Side-chain edits to a minibinder against a Microbacterium DUF1905 protein

The target was a DUF1905 domain-containing protein from Microbacterium.

Target sequence: MADPRLEVYRRDQVYPVRMIIEFDGDVFRWDAREDSAWFFTAVPPELSEEIREIPRPYRGFGSVRVRAQIGGSEWSTSIFPGSSGSYVLPLKKKVRDAESLVEGGPVSVRLEVLDG

Starting binder: SEVLEKAQEIFDFLMSIAMKGMQNERIQKLQFDALGVDEEVVDDIEDRLEAGEGSEEELMERVDKIREELERKIQKYAKNDPELARIVREVRSQ

Structure prediction before any mutation:
Amino acid sequence: MADPRLEVYRRDQVYPVRMIIEFDGDVFRWDAREDSAWFFTAVPPELSEEIREIPRPYRGFGSVRVRAQIGGSEWSTSIFPGSSGSYVLPLKKKVRDAESLVEGGPVSVRLEVLDG
Amino acid sequence: SEVLEKAQEIFDFLMSIAMKGMQNERIQKLQFDALGVDEEVVDDIEDRLEAGEGSEEELMERVDKIREELERKIQKYAKNDPELARIVREVRSQ
Repeated sequence: MADPRLEVYRRDQVYPVRMIIEFDGDVFRWDAREDSAWFFTAVPPELSEEIREIPRPYRGFGSVRVRAQIGGSEWSTSIFPGSSGSYVLPLKKKVRDAESLVEGGPVSVRLEVLDG
Repeated sequence: SEVLEKAQEIFDFLMSIAMKGMQNERIQKLQFDALGVDEEVVDDIEDRLEAGEGSEEELMERVDKIREELERKIQKYAKNDPELARIVREVRSQ
């Protein structure tokens, strides 16, 4: 059975739409103005590299479209290449409130990488 | 829905610019002070669609106005900021 956290195909073959990863991370705040802070969690470096190496048929601004799940919250969004090379997932207020996510606290994430 | 896809595209564009300019205080300020688009725009569109508030055509028109205003602000600021102009070109070429 393939690793349930990762389904990957070689670059010169069919480009699969399905890649699922799971990871634990920390909630961190992007350094912004006090009244308009954004919150993220980072996709671990090894998983970020796996995502970066997948041949993608779509090139939308360097971001990668994902279906994200944290606890009971599930939504479509994007992950973005951060300054360290790891992708970061925005944690919108609706999700932070529903899942009681706080700066510096833990978060468990499931991401499905989408074709597009 | 097509409206949600377009709204998400606007957010992706802005966030991609922000990530590439993260070490530049001027670009960070531009993102928060002048452009003003955040993830709540996407949520607001999604909420209105679910509630049946406004037609899809009306919501698309709202998203189009947001895109047009964003493009205007970016063009204005990039005229006098070569680093921002470069980042915008990089993001659009991705």

All structures and binding outcomes here are computational predictions, and none was measured.

The first step made the binder edits E5L/Q8Y in helix 1, where Glu5 formed a salt bridge with the target's Arg65 and Gln8 lay against the same arginine. The variant scored below its parent, the starting design. Tyr8 hydrogen-bonded to the backbone of target Ser76, but Leu5 only grazed Arg65, and several contacts with target Phe61 disappeared. The new bond probably could not repay those losses.

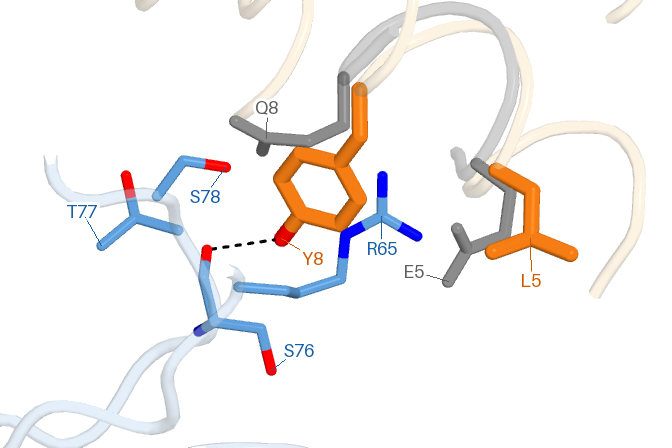
E5L/Q8Y near target Arg65 and Ser76, with old side chains gray, new ones orange and target residues blue. These views use one predicted model apiece and draw its polar contacts as dashes; the text follows the consensus of the predictions, so the two can differ.

Next came D12Y/R92M. Asp12, in helix 1, paired with target Arg65, hydrogen-bonded to Ser63 and Ser78, and touched Phe61 and Phe80; the binder's Arg92 just brushed Phe61. Predicted affinity decreased sharply, and the complex could not be modelled reliably. D12Y was the likelier cause, since a bulky neutral ring would hardly replace a small carboxylate in that polar network.

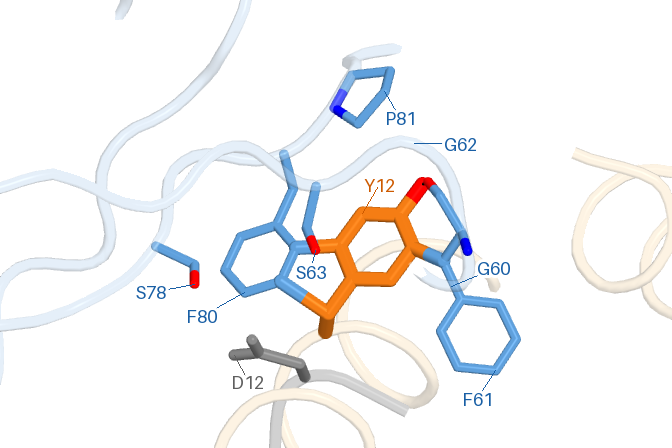
D12Y among target Phe61, Ser63, Ser78 and Phe80.

M15L/E46D altered Met15, nestled among the target's Trp38, Phe40 and Phe80, and Glu46, which scarcely reached target Lys92. The modelled interaction became much weaker, with no dependable placement of the binder. Branched leucine may have fitted the aromatic cluster less well than flexible methionine, though the edits were not separated.

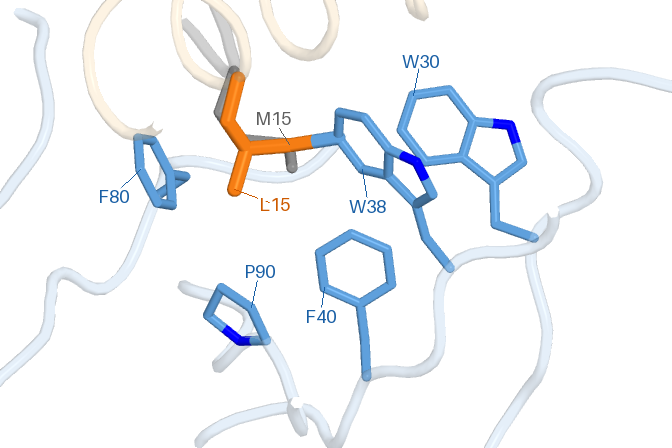
M15L with target Trp38, Phe40 and Phe80.

In M22E/V91Y, the loop residue Met22 had rested on target Trp30, and Val91 of helix 5 on target Phe61. This design was expected to be a stronger binder and became the parent. Glu22 touched target Trp30 and Ala32, while Tyr91 covered Gly60 as well as Phe61. The binder's Lys20 also reached Phe61 as Glu9, Phe13 and Ser16 let go. Broader coverage of that target loop plausibly helped, but either edit could have contributed.

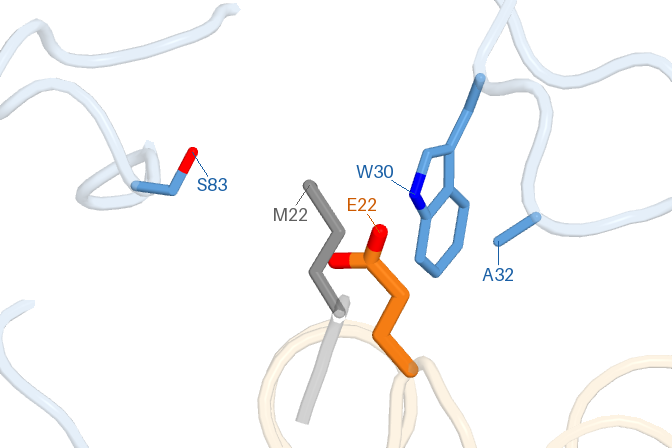
M22E beside target Trp30 and Ala32.

E90L/Q94R changed the binder's C-terminal end, where Glu90 leaned on target Phe61 and Gln94 on target Tyr58. It scored far below the parent and gave no trustworthy model of the complex. An added positive charge near target Arg59 might have been unfavorable, as might the loss of Glu90.

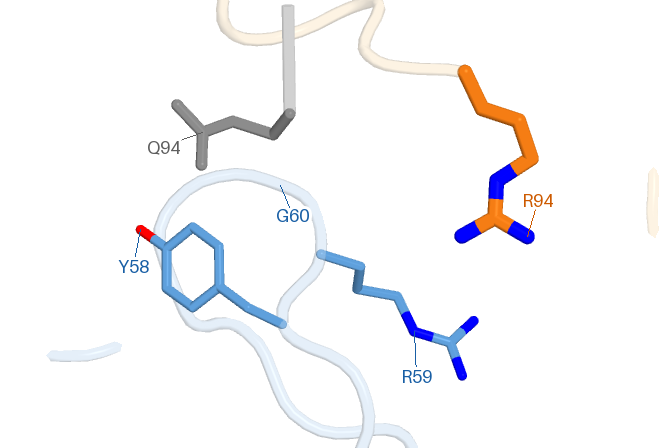
Q94R near target Tyr58, Arg59 and Gly60, with the variant laid onto the parent's pose.

The following step, E22L/E90K, replaced the glutamates touching target Trp30 and Ala32 at one site and Phe61 at the other. Predicted affinity fell steeply, and the binding mode was again uncertain. Both steps that removed Glu90 had fared badly, hinting that it mattered, although neither isolated it.

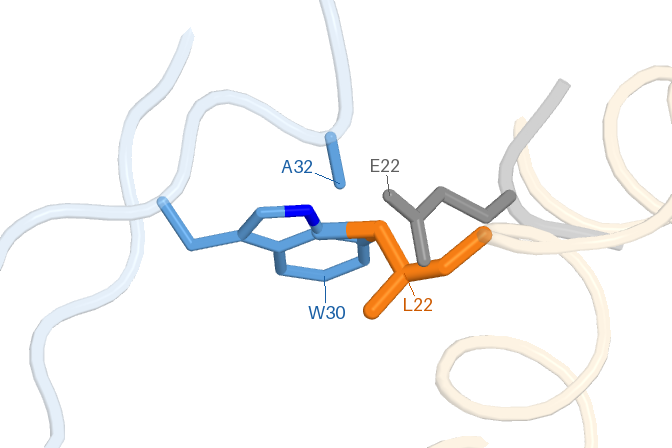
E22L with target Trp30 and Ala32.

Q8Y/D43W put aromatics in place of Gln8, against target Arg65, and Asp43 of helix 3, which paired with target Lys92 and touched Lys94. A much weaker binder was expected. Tyr8 hydrogen-bonded to target Ser76 and Trp43 lay against Pro90 and Lys92, but the salt bridges from binder positions 12 and 43 were gone. Charge pairing apparently mattered more here than added surface.

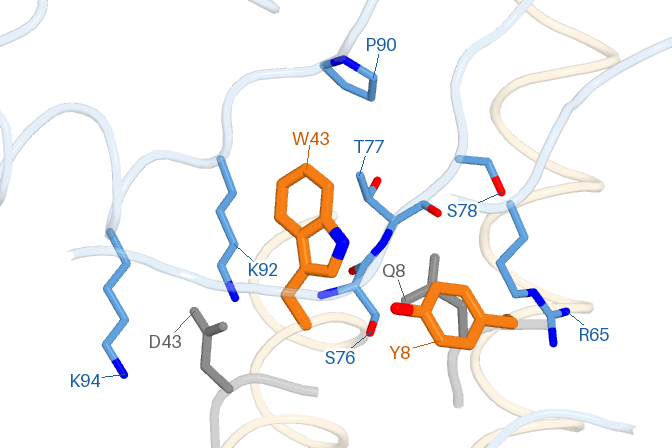
Q8Y/D43W with target Arg65, Ser76, Pro90 and Lys92.

With A18H/Q94V, the residues replaced were Ala18, against target Trp30 and Trp38, and Gln94, against target Tyr58. The modelled interaction weakened. Val94 touched Tyr58 and Gly60, but His18 retained only Trp30, and the binder's Leu35 also lost Trp38. Histidine may have been too large for the space beside the tryptophans.

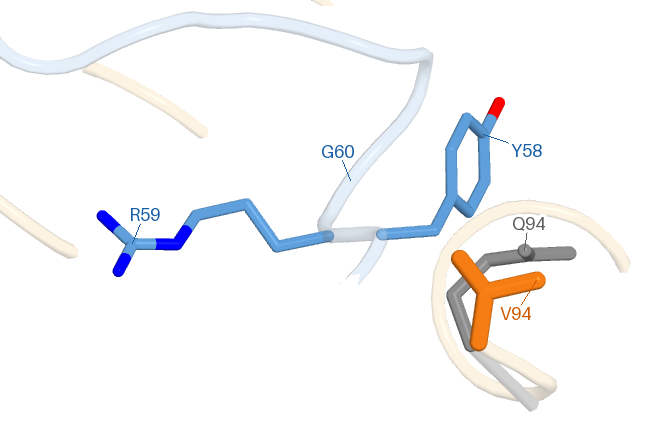
Q94V beside target Tyr58 and Gly60.

E46D/Q94S shortened Glu46, which in this parent formed a salt bridge with target Lys92, and Gln94, the neighbor of target Tyr58. Predicted affinity was essentially unchanged, and the parent was kept. Asp46 had no lasting target contact, while Ser94 kept Tyr58 and hydrogen-bonded to the Gly60 backbone. Either both positions were tolerant or the effects cancelled. The result also cast more suspicion on M15L in the earlier step containing E46D.

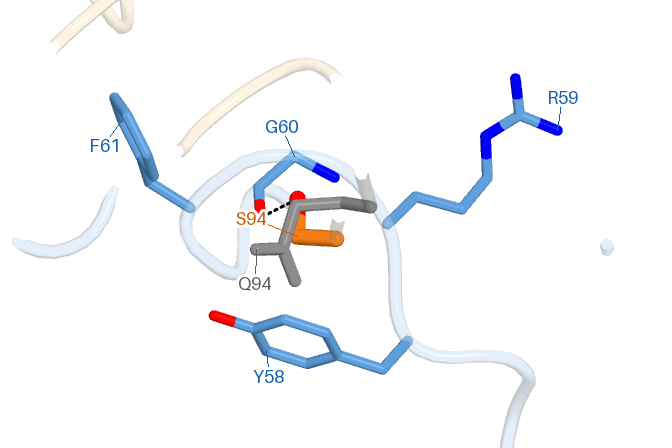
Q94S with target Tyr58 and Gly60.

E5D/K20I acted on helix 1, at Glu5, the partner of target Arg65, and Lys20, which lay on target Phe61. The variant scored well below the parent. Asp5 kept the salt bridge and Ile20 still met Phe61, so the local contacts did not explain so large a drop. Elsewhere, the binder's Phe11 lost target Phe80 and its Gln31 lost Trp38.

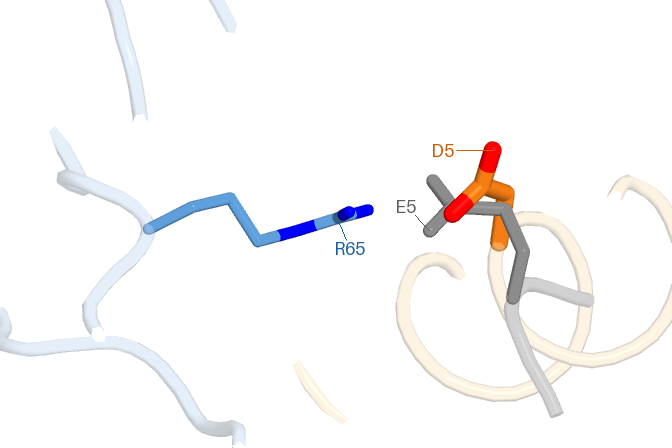
E5D next to target Arg65.

Then came M15F/Y91H, at Met15 among target Trp38, Phe40 and Phe80, and Tyr91 over target Gly60 and Phe61. The modelled interaction was far weaker, and no convincing arrangement emerged. A rigid ring at 15 might have crowded the cluster, and histidine at 91 would have offered less hydrophobic surface than tyrosine.

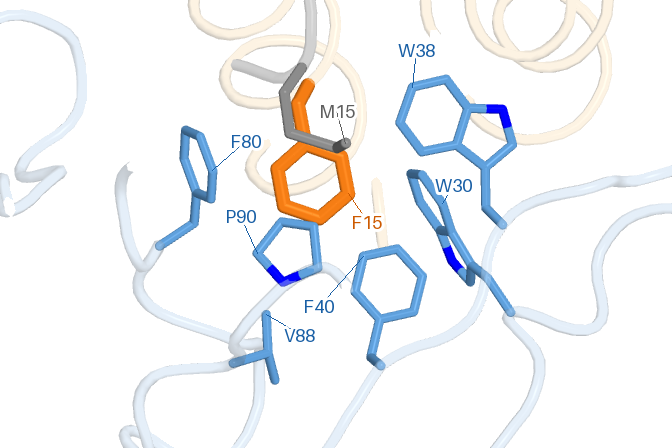
M15F among target Trp38, Phe40 and Phe80.

M19L/K20T changed neighbors in helix 1: Met19 touched target Trp30 and Phe80, and Lys20 touched Phe61. Predicted affinity decreased greatly. Leu19 preserved both aromatic contacts, whereas Thr20 hardly reached Phe61. Both replacements tried at 20 were beta-branched, which suits a helix poorly and might explain why even isoleucine, still in contact, had accompanied a large loss.

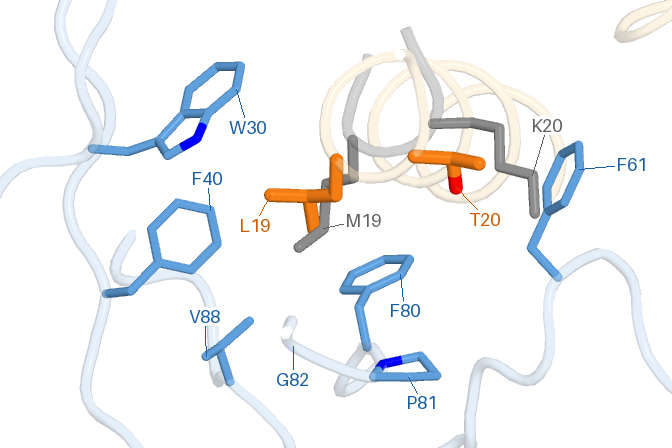
M19L/K20T with target Trp30, Phe61 and Phe80.

L35G/D43H removed the loop side chain resting on target Trp38 and the aspartate paired with target Lys92. The design was expected to bind much more weakly. Gly35 made no persistent contact, and His43 touched Lys92 without a salt bridge, which the binder's Asp47 supplied instead. Lost cover on Trp38, a looser loop and the missing charge could all have contributed.

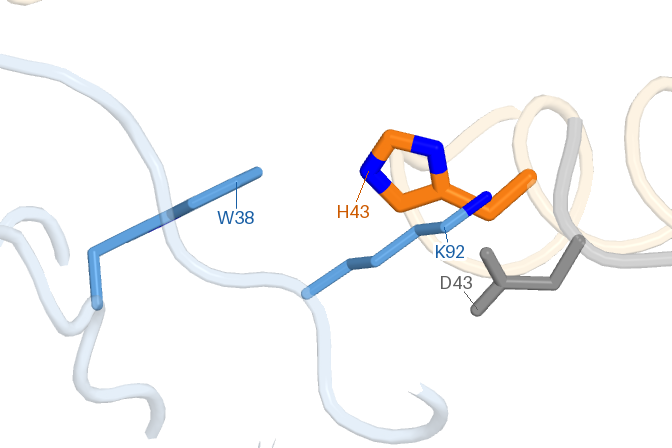
D43H near target Trp38 and Lys92, with the old binder laid onto the new pose.

M15F/E39P combined an edit of Met15, in the target's aromatic cluster, with one of the loop residue Glu39, which hydrogen-bonded to the backbone of target Lys93. It scored far below the parent. Phe15 kept the aromatic contacts and added target Pro90, while Pro39 met Trp38 but lost the hydrogen bond. The binder shifted and its Ile87 left target Phe61, suggesting that the new shapes were accommodated at a cost elsewhere.

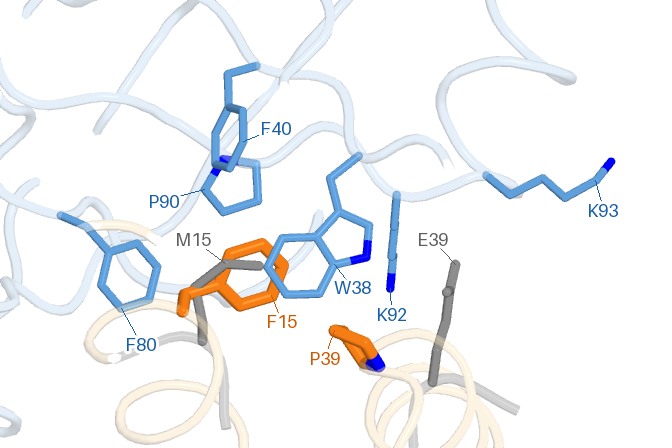
M15F/E39P with target Trp38, Phe40, Phe80 and Lys93.

M19L/D33K altered Met19, against target Trp30 and Phe80, and the loop residue Asp33, which had no regular target partner in the parent. Predicted affinity increased, and this became the new parent. Leu19 now reached target Phe40 too, the binder's Met15 gained Trp30, and the backbones of its Ile27 and Leu30 hydrogen-bonded to target Arg33. Lys33 had no stable contact, so any effect was probably indirect. Since M19L had also appeared in a much weaker predicted binder, the outcome seemed to depend on its companion edit, pointing to K20T as the earlier liability.

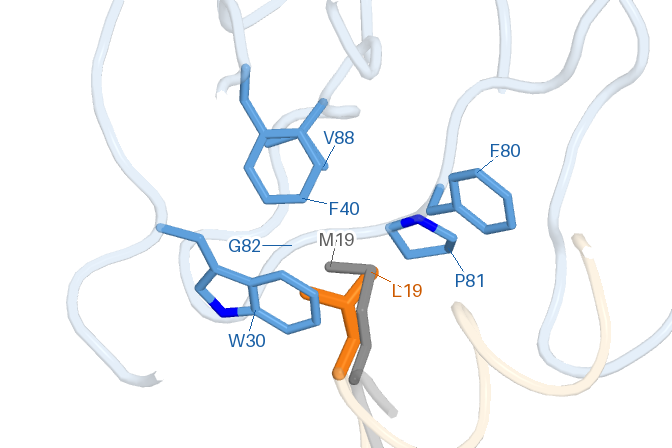
M19L among target Trp30, Phe40 and Phe80.

S16D/F32L replaced Ser16, which only skimmed target Phe61 and Phe80, and Phe32, a loop residue against target Arg33 and Trp38. The modelled interaction got much weaker. Asp16 pressed against both phenylalanines, an unpromising setting for a charge. Leu32 kept only Trp38, and the binder's backbone bonds to Arg33 vanished, so the larger ring may have helped position that loop.

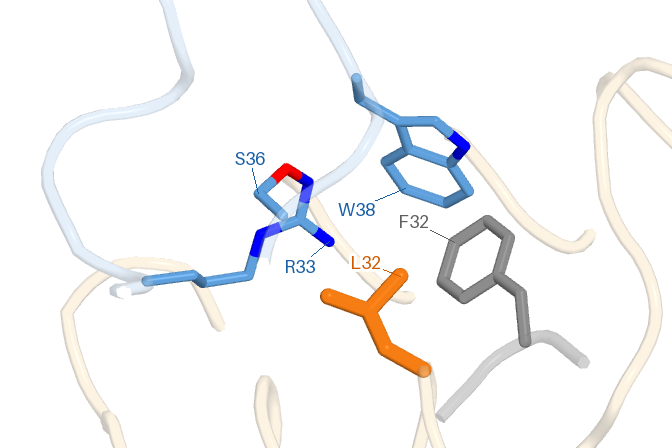
F32L beside target Arg33 and Trp38.

The best design overall carried M19L/M22E/D33K/V91Y. It scored far above the start, with a confidently predicted interface.

Final binder: SEVLEKAQEIFDFLMSIALKGEQNERIQKLQFKALGVDEEVVDDIEDRLEAGEGSEEELMERVDKIREELERKIQKYAKNDPELARIVREYRSQ

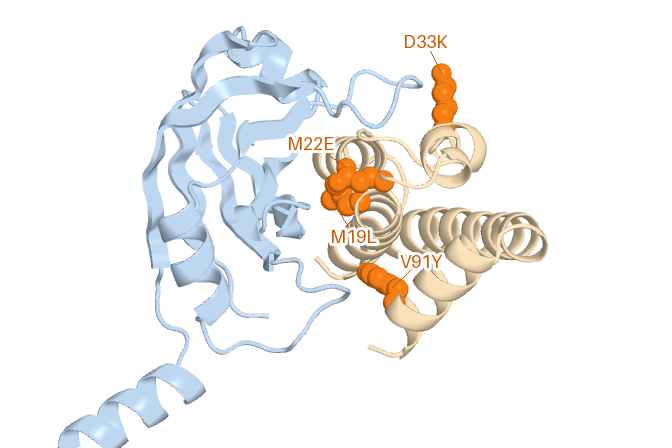
The final complex, with the target pale blue, the binder pale orange and side chains differing from the start as orange spheres.

Because edits came in pairs, individual preferences remain inferences. The predictions favored a hydrophobic face on binder helix 1, with Phe11, flexible Met15, small Ala18 and Leu19 against the target's Trp30, Trp38, Phe40 and Phe80. They favored binder Lys20, Ile87, Glu90 and aromatic Tyr91 around target Phe61, Glu22 at target Trp30, and Phe32 beside target Arg33. The target's basic side chains were best met by acids: binder Glu5 and Asp12 at Arg65, Glu39 at Arg96, Asp43 at Lys92 and Asp47 at Lys94. Changes to avoid, on these predictions, were trading those acids for uncharged residues, reshaping Met15, enlarging Ala18, putting a charge at 16 or a beta-branched residue at 20, and trimming the binder's loop side chains at 32 and 35.